Antibody Fv variants against a putative Se/S carrier protein-like domain

The target is the putative Se/S carrier protein-like domain-containing protein from Clostridia.

Target sequence (residues cited without a prefix): MEKIQHYVLFPNHDNGMRLYNELKKLGVWAVIAPTPRSASKCCGISLMIKEEDIEAVQDCVSEHGIEILKIAAVEKDLNPHRDRYC

Starting Fv (heavy chain H: and light chain L:, each numbered sequentially): VH: EVQLVESGGGLVQPGGSLRLSCAASGFTFDEYRMNWVRQAPGKGLEWVSWINRSGDPTYYADSVKGRFTISRDNAKNSLSLQMNSLRDEDTAVYYCARKNYYDKKSSMDVWGQGTTVTVSS VL: DIQMTQSPSSVSASVGDRVTITCRASQGIYSLLAWYQQKPGKAPKFLIYAASSPSSGVPSRFSGSGSGTDFTLTISSLQPEDFATYYCLQTFENKYTFGGGTKVEIK

Here is the predicted structure of the unmutated complex.
Amino acid sequence: MEKIQHYVLFPNHDNGMRLYNELKKLGVWAVIAPTPRSASKCCGISLMIKEEDIEAVQDCVSEHGIEILKIAAVEKDLNPHRDRYC
Amino acid sequence: EVQLVESGGGLVQPGGSLRLSCAASGFTFDEYRMNWVRQAPGKGLEWVSWINRSGDPTYYADSVKGRFTISRDNAKNSLSLQMNSLRDEDTAVYYCARKNYYDKKSSMDVWGQGTTVTVSS
Amino acid sequence: DIQMTQSPSSVSASVGDRVTITCRASQGIYSLLAWYQQKPGKAPKFLIYAASSPSSGVPSRFSGSGSGTDFTLTISSLQPEDFATYYCLQTFENKYTFGGGTKVEIK
């Protein structure tokens, strides 16, 4: 059971799409998702990634000059009282 | 055969300068991030610097930032480390190392034999 | 900067013993930790990536575990060729840091 989900946060949509496309070329799993409210007070898109791929994502970001805000770790909601995506 | 060969080490006085080189062969050099790692006599490994495959960005350990400059010439398959304002604590064997990230195995997978820098009065 | 505290600094052990080496990061680094083996006069050899994944050709007696701040390399049954110094390396963000090393010696 996965308890932590990782998200890459972006200053704008273009950087998010650039990273998504480069990760696809590398075969690295990534899913476009709404930014969880617990990870940012702003609405926007993010990329869900696996913890095991964080280094490959970091390296891809550096290699392609992609701008990110941070990689956030968010506890997956197993609690029925939550639903706080933007 | 994948190979890295360092050169340019030697004896230098404190405050002096030295330029190290690393010649790469047997692989597509411009597809890899490159590192310098050093090891003082009888001590552990210390990461010094890395440079992205295109030459930018670069990052440095605080102990060398402002004094050392990493660079690469992808046309010549060579990595360089310009070392200025050398101090006694810079005495070490200097290794160049390739970082493998293409297949999620993020590690320094190929290393040179090292070149020795001695900073002494 | 992220500091890596590696312990013990040395260990004396017999062939067949279980050897455990630890690294602790000064902040969370997820699983971005590698282990290296170095024999005297040689460049380091890559053993473990992503805290727990063995490199190709690494004997099954080597295993890594941990995430966050606390990491362990275990040699389940020490062999004569395992005498070496072992280093952890963190690669989170833009600056890398080695641990101080653990020298494994025969008793």

All structures and binding outcomes here are computed predictions rather than measurements.

Trial 1 sets H:K104S, in CDR-H3, against the starting design, which is the first baseline, and predicted binding is a tie. H:Lys104 rests against Val28 of the target, while the shorter serine only grazes Glu52, Asp53 and Ala56. Neither the long side chain nor its charge seems to matter much in this setting. The baseline keeps lysine.

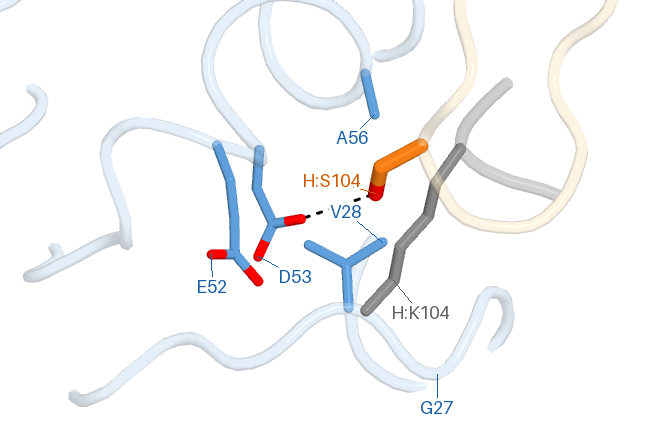
Close-up of H:K104S, with the old side chain in gray, the new one in orange and target residues Gly27, Val28, Glu52, Asp53 and Ala56 in blue. Here and below, any dashes link polar atoms that lie close in one sampled model; the description keeps to bonds found in a majority of the models.

In trial 2, L:L32M in CDR-L1 is likely a setback. L:Leu32 lies against Ile54 and Glu55 on a target helix, and with methionine the complex has no reliable predicted arrangement. Methionine is also hydrophobic, but it is longer and more flexible, so the compact, branched shape of leucine may be what suits this spot.

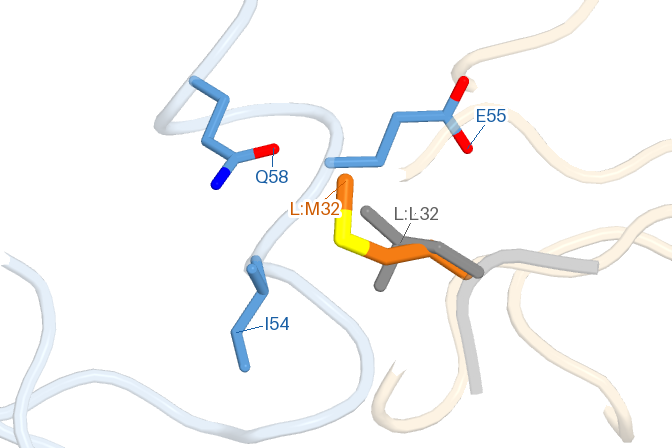
Close-up of L:L32M with target residues Ile54, Glu55 and Gln58.

Trial 3 introduces L:E93S in CDR-L3, and this form is predicted to perform far worse against the target than the baseline. L:Glu93 has a backbone hydrogen bond with Gln58, whereas the serine variant cannot be placed with confidence. Serine has the same backbone groups, so that contact does not explain the loss.

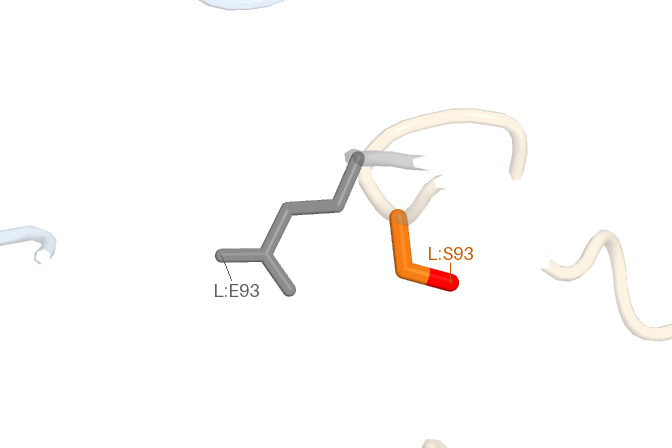
Close-up of L:E93S, with the old binder laid onto the new pose.

For trial 4, the model suggests that H:K99H in CDR-H3 leaves affinity far lower than before. H:Lys99 lies against Glu55 and forms salt bridges with both Glu55 and Asp59, about one helical turn apart. No dependable binding mode emerges with histidine. It is shorter and mostly uncharged at neutral pH, so it probably cannot pair with the two carboxylates.

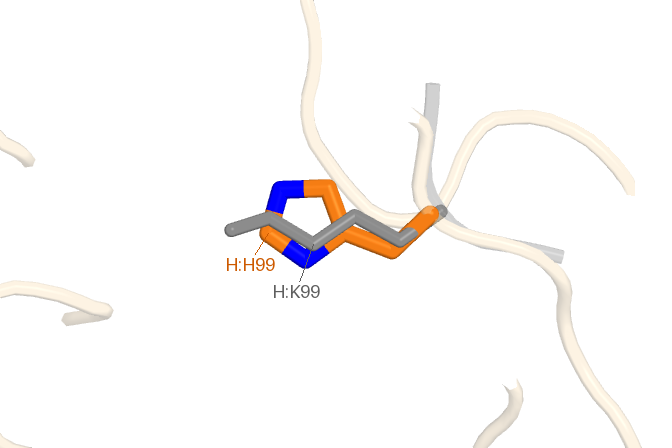
Close-up of H:K99H, with the old binder superimposed on the new pose.

In trial 5, our model suggests that L:F92Y in CDR-L3 hinders recognition of the target. L:Phe92 only brushes Gln58, and the placement of the tyrosine variant is uncertain. The added hydroxyl may be hard to accommodate, but so faint a contact offers little explanation.

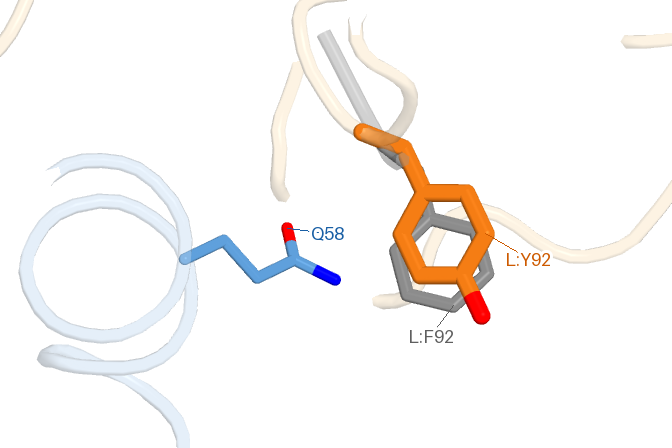
Close-up of L:F92Y with target residue Gln58.

Trial 6 compares L:L32H with the baseline, and predicted binding gives a large advantage to the baseline. The packing of leucine on Ile54 and Glu55 gives way to a poorly defined complex. A flat, polar imidazole is probably a poor partner for the aliphatic Ile54, which would fit histidine costing more than methionine does.

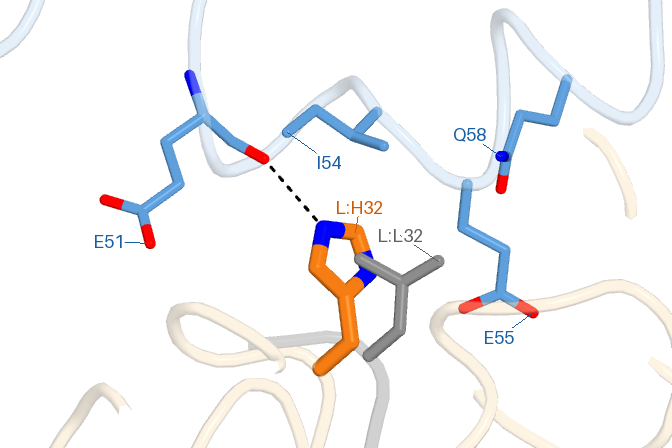
Close-up of L:L32H with target residues Glu51, Ile54, Glu55 and Gln58.

In trial 7, H:S106G in CDR-H3 is likely an improvement. H:Ser106 sits against Glu55 and hydrogen bonds to Asp59, while glycine keeps only a glancing contact with Glu55. The lost contacts do not account for a gain. Glycine may let the loop take a more comfortable shape, or leave more room around the acidic residues that H:Lys99 engages. The mutation joins the baseline.

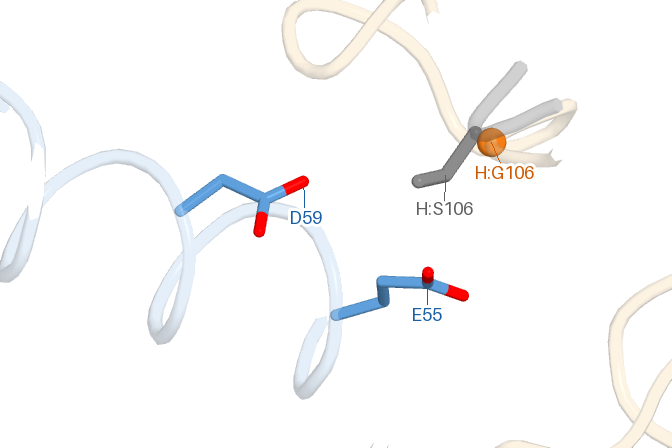
Close-up of H:S106G with target residues Glu55 and Asp59.

Trial 8 makes H:K99N, a form expected to perform far worse against the target than the new baseline. Lysine still bridges Glu55 and Asp59 in that baseline, and the asparagine variant finds no convincing position on the target. An amide can donate hydrogen bonds but is short and neutral. Together with the histidine result, this suggests that polarity is no substitute for the charge and reach of lysine.

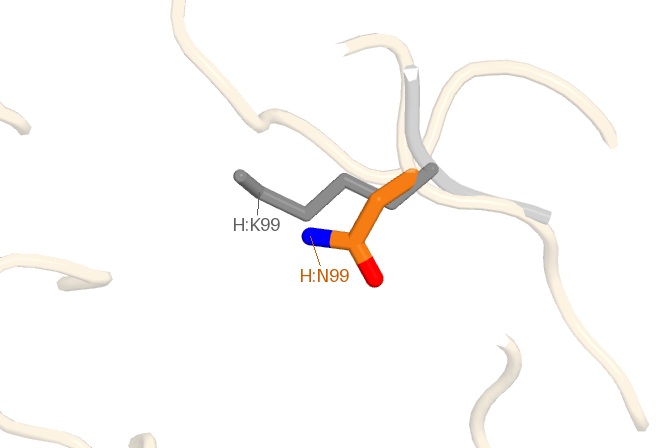
Close-up of H:K99N, with the old binder overlaid on the new pose.

For trial 9, the model suggests that L:Y30T in CDR-L1 leaves affinity much lower than before. In the baseline, L:Tyr30 covers His6, Ile54 and Ile71, a patch where the target's strands meet a helix, and hydrogen bonds to the Ile71 backbone. With threonine, the model cannot settle on a complex. This small, branched side chain probably cannot span the surface that the ring covers.

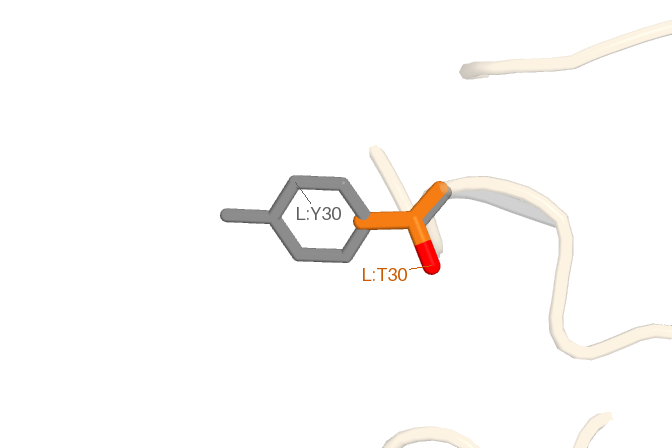
Close-up of L:Y30T, with the old binder laid onto the new pose.

In trial 10, our model suggests that H:N52Y in CDR-H2 severely hinders recognition of the target. H:Asn52 sits against Glu63 and hydrogen bonds to it, while the tyrosine variant yields no trustworthy pose. A plausible reason is that the large ring crowds the helix where a small amide fits.

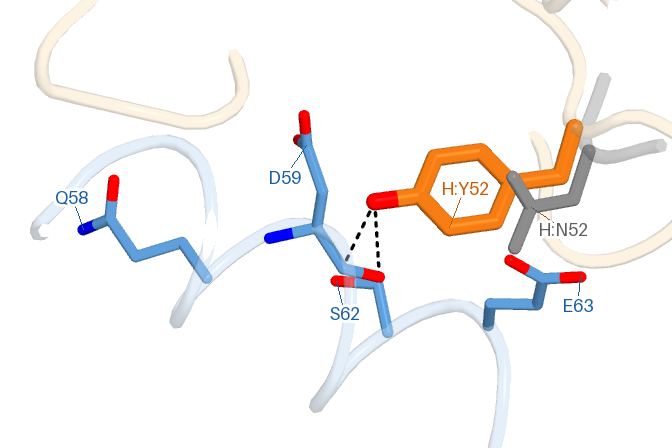
Close-up of H:N52Y with target residues Gln58, Asp59, Ser62 and Glu63.

Trial 11 weighs L:T91D, in CDR-L3, against the baseline, and the baseline has a large advantage in computed binding. L:Thr91 hydrogen bonds to Glu55 and has a backbone hydrogen bond with Gln58. The aspartate variant has no reliable contacts to compare. Replacing a hydroxyl with a carboxylate removes a donor and would put a negative charge beside Glu55, so repulsion is a likely cause.

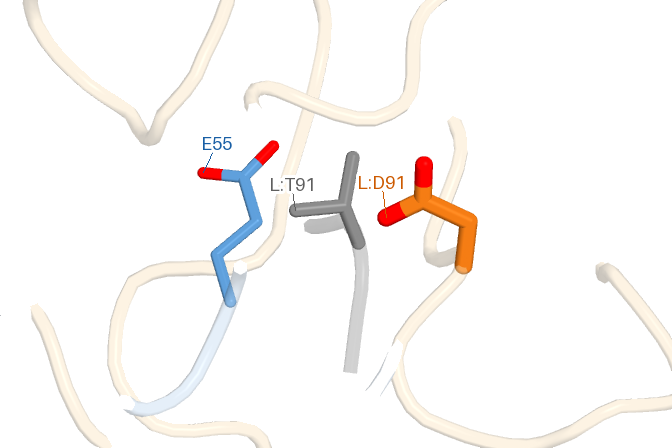
Close-up of L:T91D with target residue Glu55.

Trial 12 repeats L:F92Y, now with H:Gly106 in place, and it is again likely a setback. Phenylalanine still makes only marginal contact with Gln58, and the tyrosine complex is again uncertain. The preference for phenylalanine holds in both backgrounds, although the contacts do not say why.

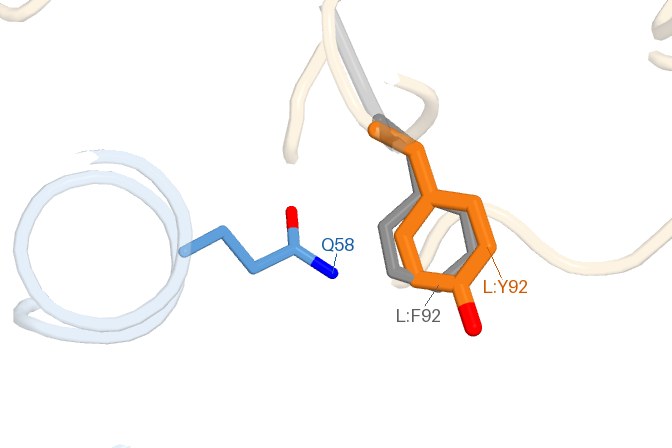
Close-up of L:F92Y beside target residue Gln58.

Trial 13 introduces H:Y101F in CDR-H3, and this form is predicted to perform better against the target than the baseline. H:Tyr101 rests on Asp59, whereas phenylalanine reaches both Asp59 and Glu63. The neighboring H:Tyr102 gains packing against Asp59 and Cys60 and a backbone hydrogen bond with Asp59, while H:Asn52 loses its hydrogen bond to Glu63. Removing the hydroxyl appears to let the loop settle more closely along the helix, which may outweigh the lost bond. The baseline becomes H:Y101F/H:S106G.

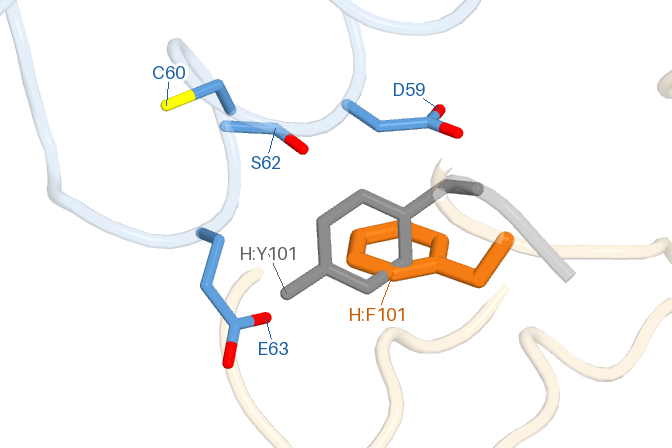
Close-up of H:Y101F with target residues Asp59, Cys60, Ser62 and Glu63.

For trial 14, the model suggests that H:R33H in CDR-H1 leaves affinity far below that of the baseline. H:Arg33 forms a salt bridge with Asp59 and a hydrogen bond with Ser62, and the histidine variant cannot be positioned reliably. As at H:Lys99, histidine probably lacks the length and steady positive charge that suit this acidic surface.

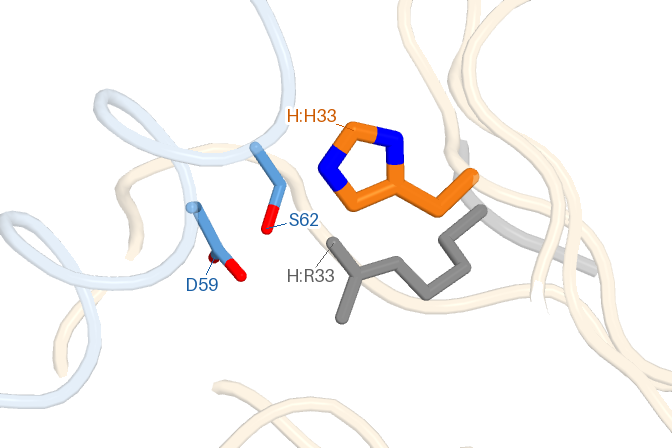
Close-up of H:R33H with target residues Asp59 and Ser62.

In trial 15, our model suggests that H:N52Q hinders recognition of the target. In the current baseline H:Asn52 hydrogen bonds to Ser62. Glutamine keeps that bond and adds packing against Glu63, so the contacts alone do not explain the decline. Its extra methylene may bring strain or unwanted flexibility, in keeping with the heavier penalty for the much larger tyrosine. Asparagine stays.

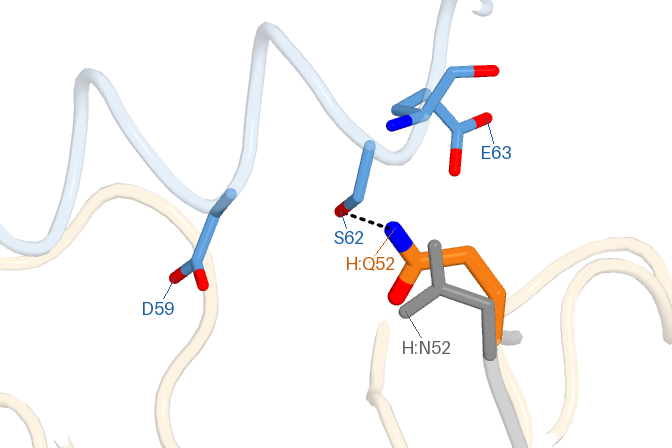
Close-up of H:N52Q with target residues Asp59, Ser62 and Glu63.

Trial 16 sets L:Y30F against the baseline, and predicted binding gives a large advantage to the variant. Both rings lie against His6, Glu51, Ile54 and Ile71, but phenylalanine gives up the hydrogen bond to the Ile71 backbone. Burying the tyrosine hydroxyl may cost more in lost hydration than that bond repays. Read alongside the threonine result, this points to the ring as the useful part of the side chain. The mutation is carried forward.

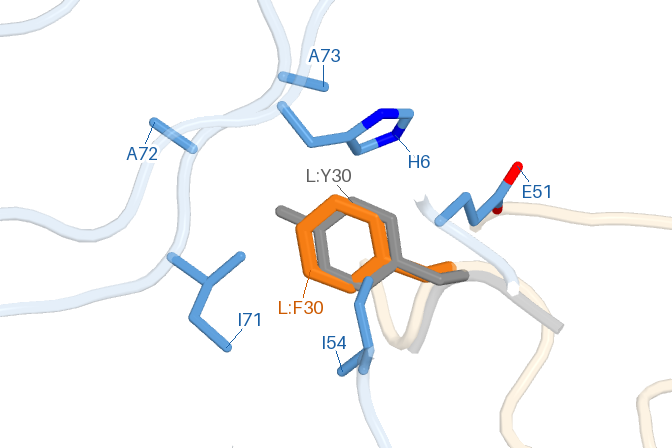
Close-up of L:Y30F with target residues His6, Glu51, Ile54, Ile71, Ala72 and Ala73.

The best design overall is H:Y101F/H:S106G/L:Y30F, which is predicted to bind far better than the start and has a confidently modelled interface.

Final sequence: VH: EVQLVESGGGLVQPGGSLRLSCAASGFTFDEYRMNWVRQAPGKGLEWVSWINRSGDPTYYADSVKGRFTISRDNAKNSLSLQMNSLRDEDTAVYYCARKNFYDKKGSMDVWGQGTTVTVSS VL: DIQMTQSPSSVSASVGDRVTITCRASQGIFSLLAWYQQKPGKAPKFLIYAASSPSSGVPSRFSGSGSGTDFTLTISSLQPEDFATYYCLQTFENKYTFGGGTKVEIK

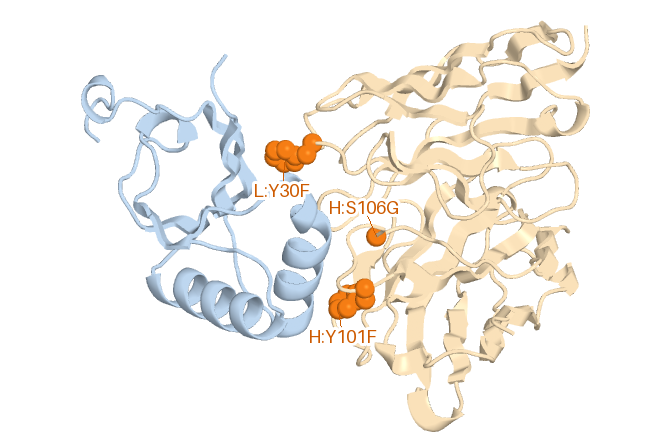
The whole final complex, with the target in pale blue, the binder in pale orange and the side chains that differ from the start as orange spheres.

The predictions favor a binder that meets the target's acidic helix with long, positively charged side chains. In the final model, H:Lys99 pairs with Glu55 and Asp59, and H:Arg33 engages Asp59 and Ser62. Every replacement tried at these two positions carries a large predicted cost. H:Arg53 pairs with Glu63 but is untested. H:Lys104 reaches Glu52 in the final model, although serine does about as well there in the starting design. Small, neutral hydrogen-bonding residues support these charges: H:Asn52 at Ser62 and L:Thr91 at Glu55.

Around this polar core, the predictions favor nonpolar packing. That means an aromatic ring at L:30 over His6, Ile54 and Ile71, leucine at L:32 against Ile54, and a ring at H:101 along Asp59 and Glu63, with the untested H:Tyr102 beside it on Leu26, Ala56, Asp59 and Cys60. Phenylalanine is preferred to tyrosine at L:30, L:92 and H:101, glycine to serine at H:106, and glutamate to serine at L:93. The changes they disfavor are shortening and neutralizing H:Lys99 or H:Arg33, placing an acid at L:91, enlarging H:Asn52, swapping the L:30 ring for a small side chain, and making L:32 polar or more flexible.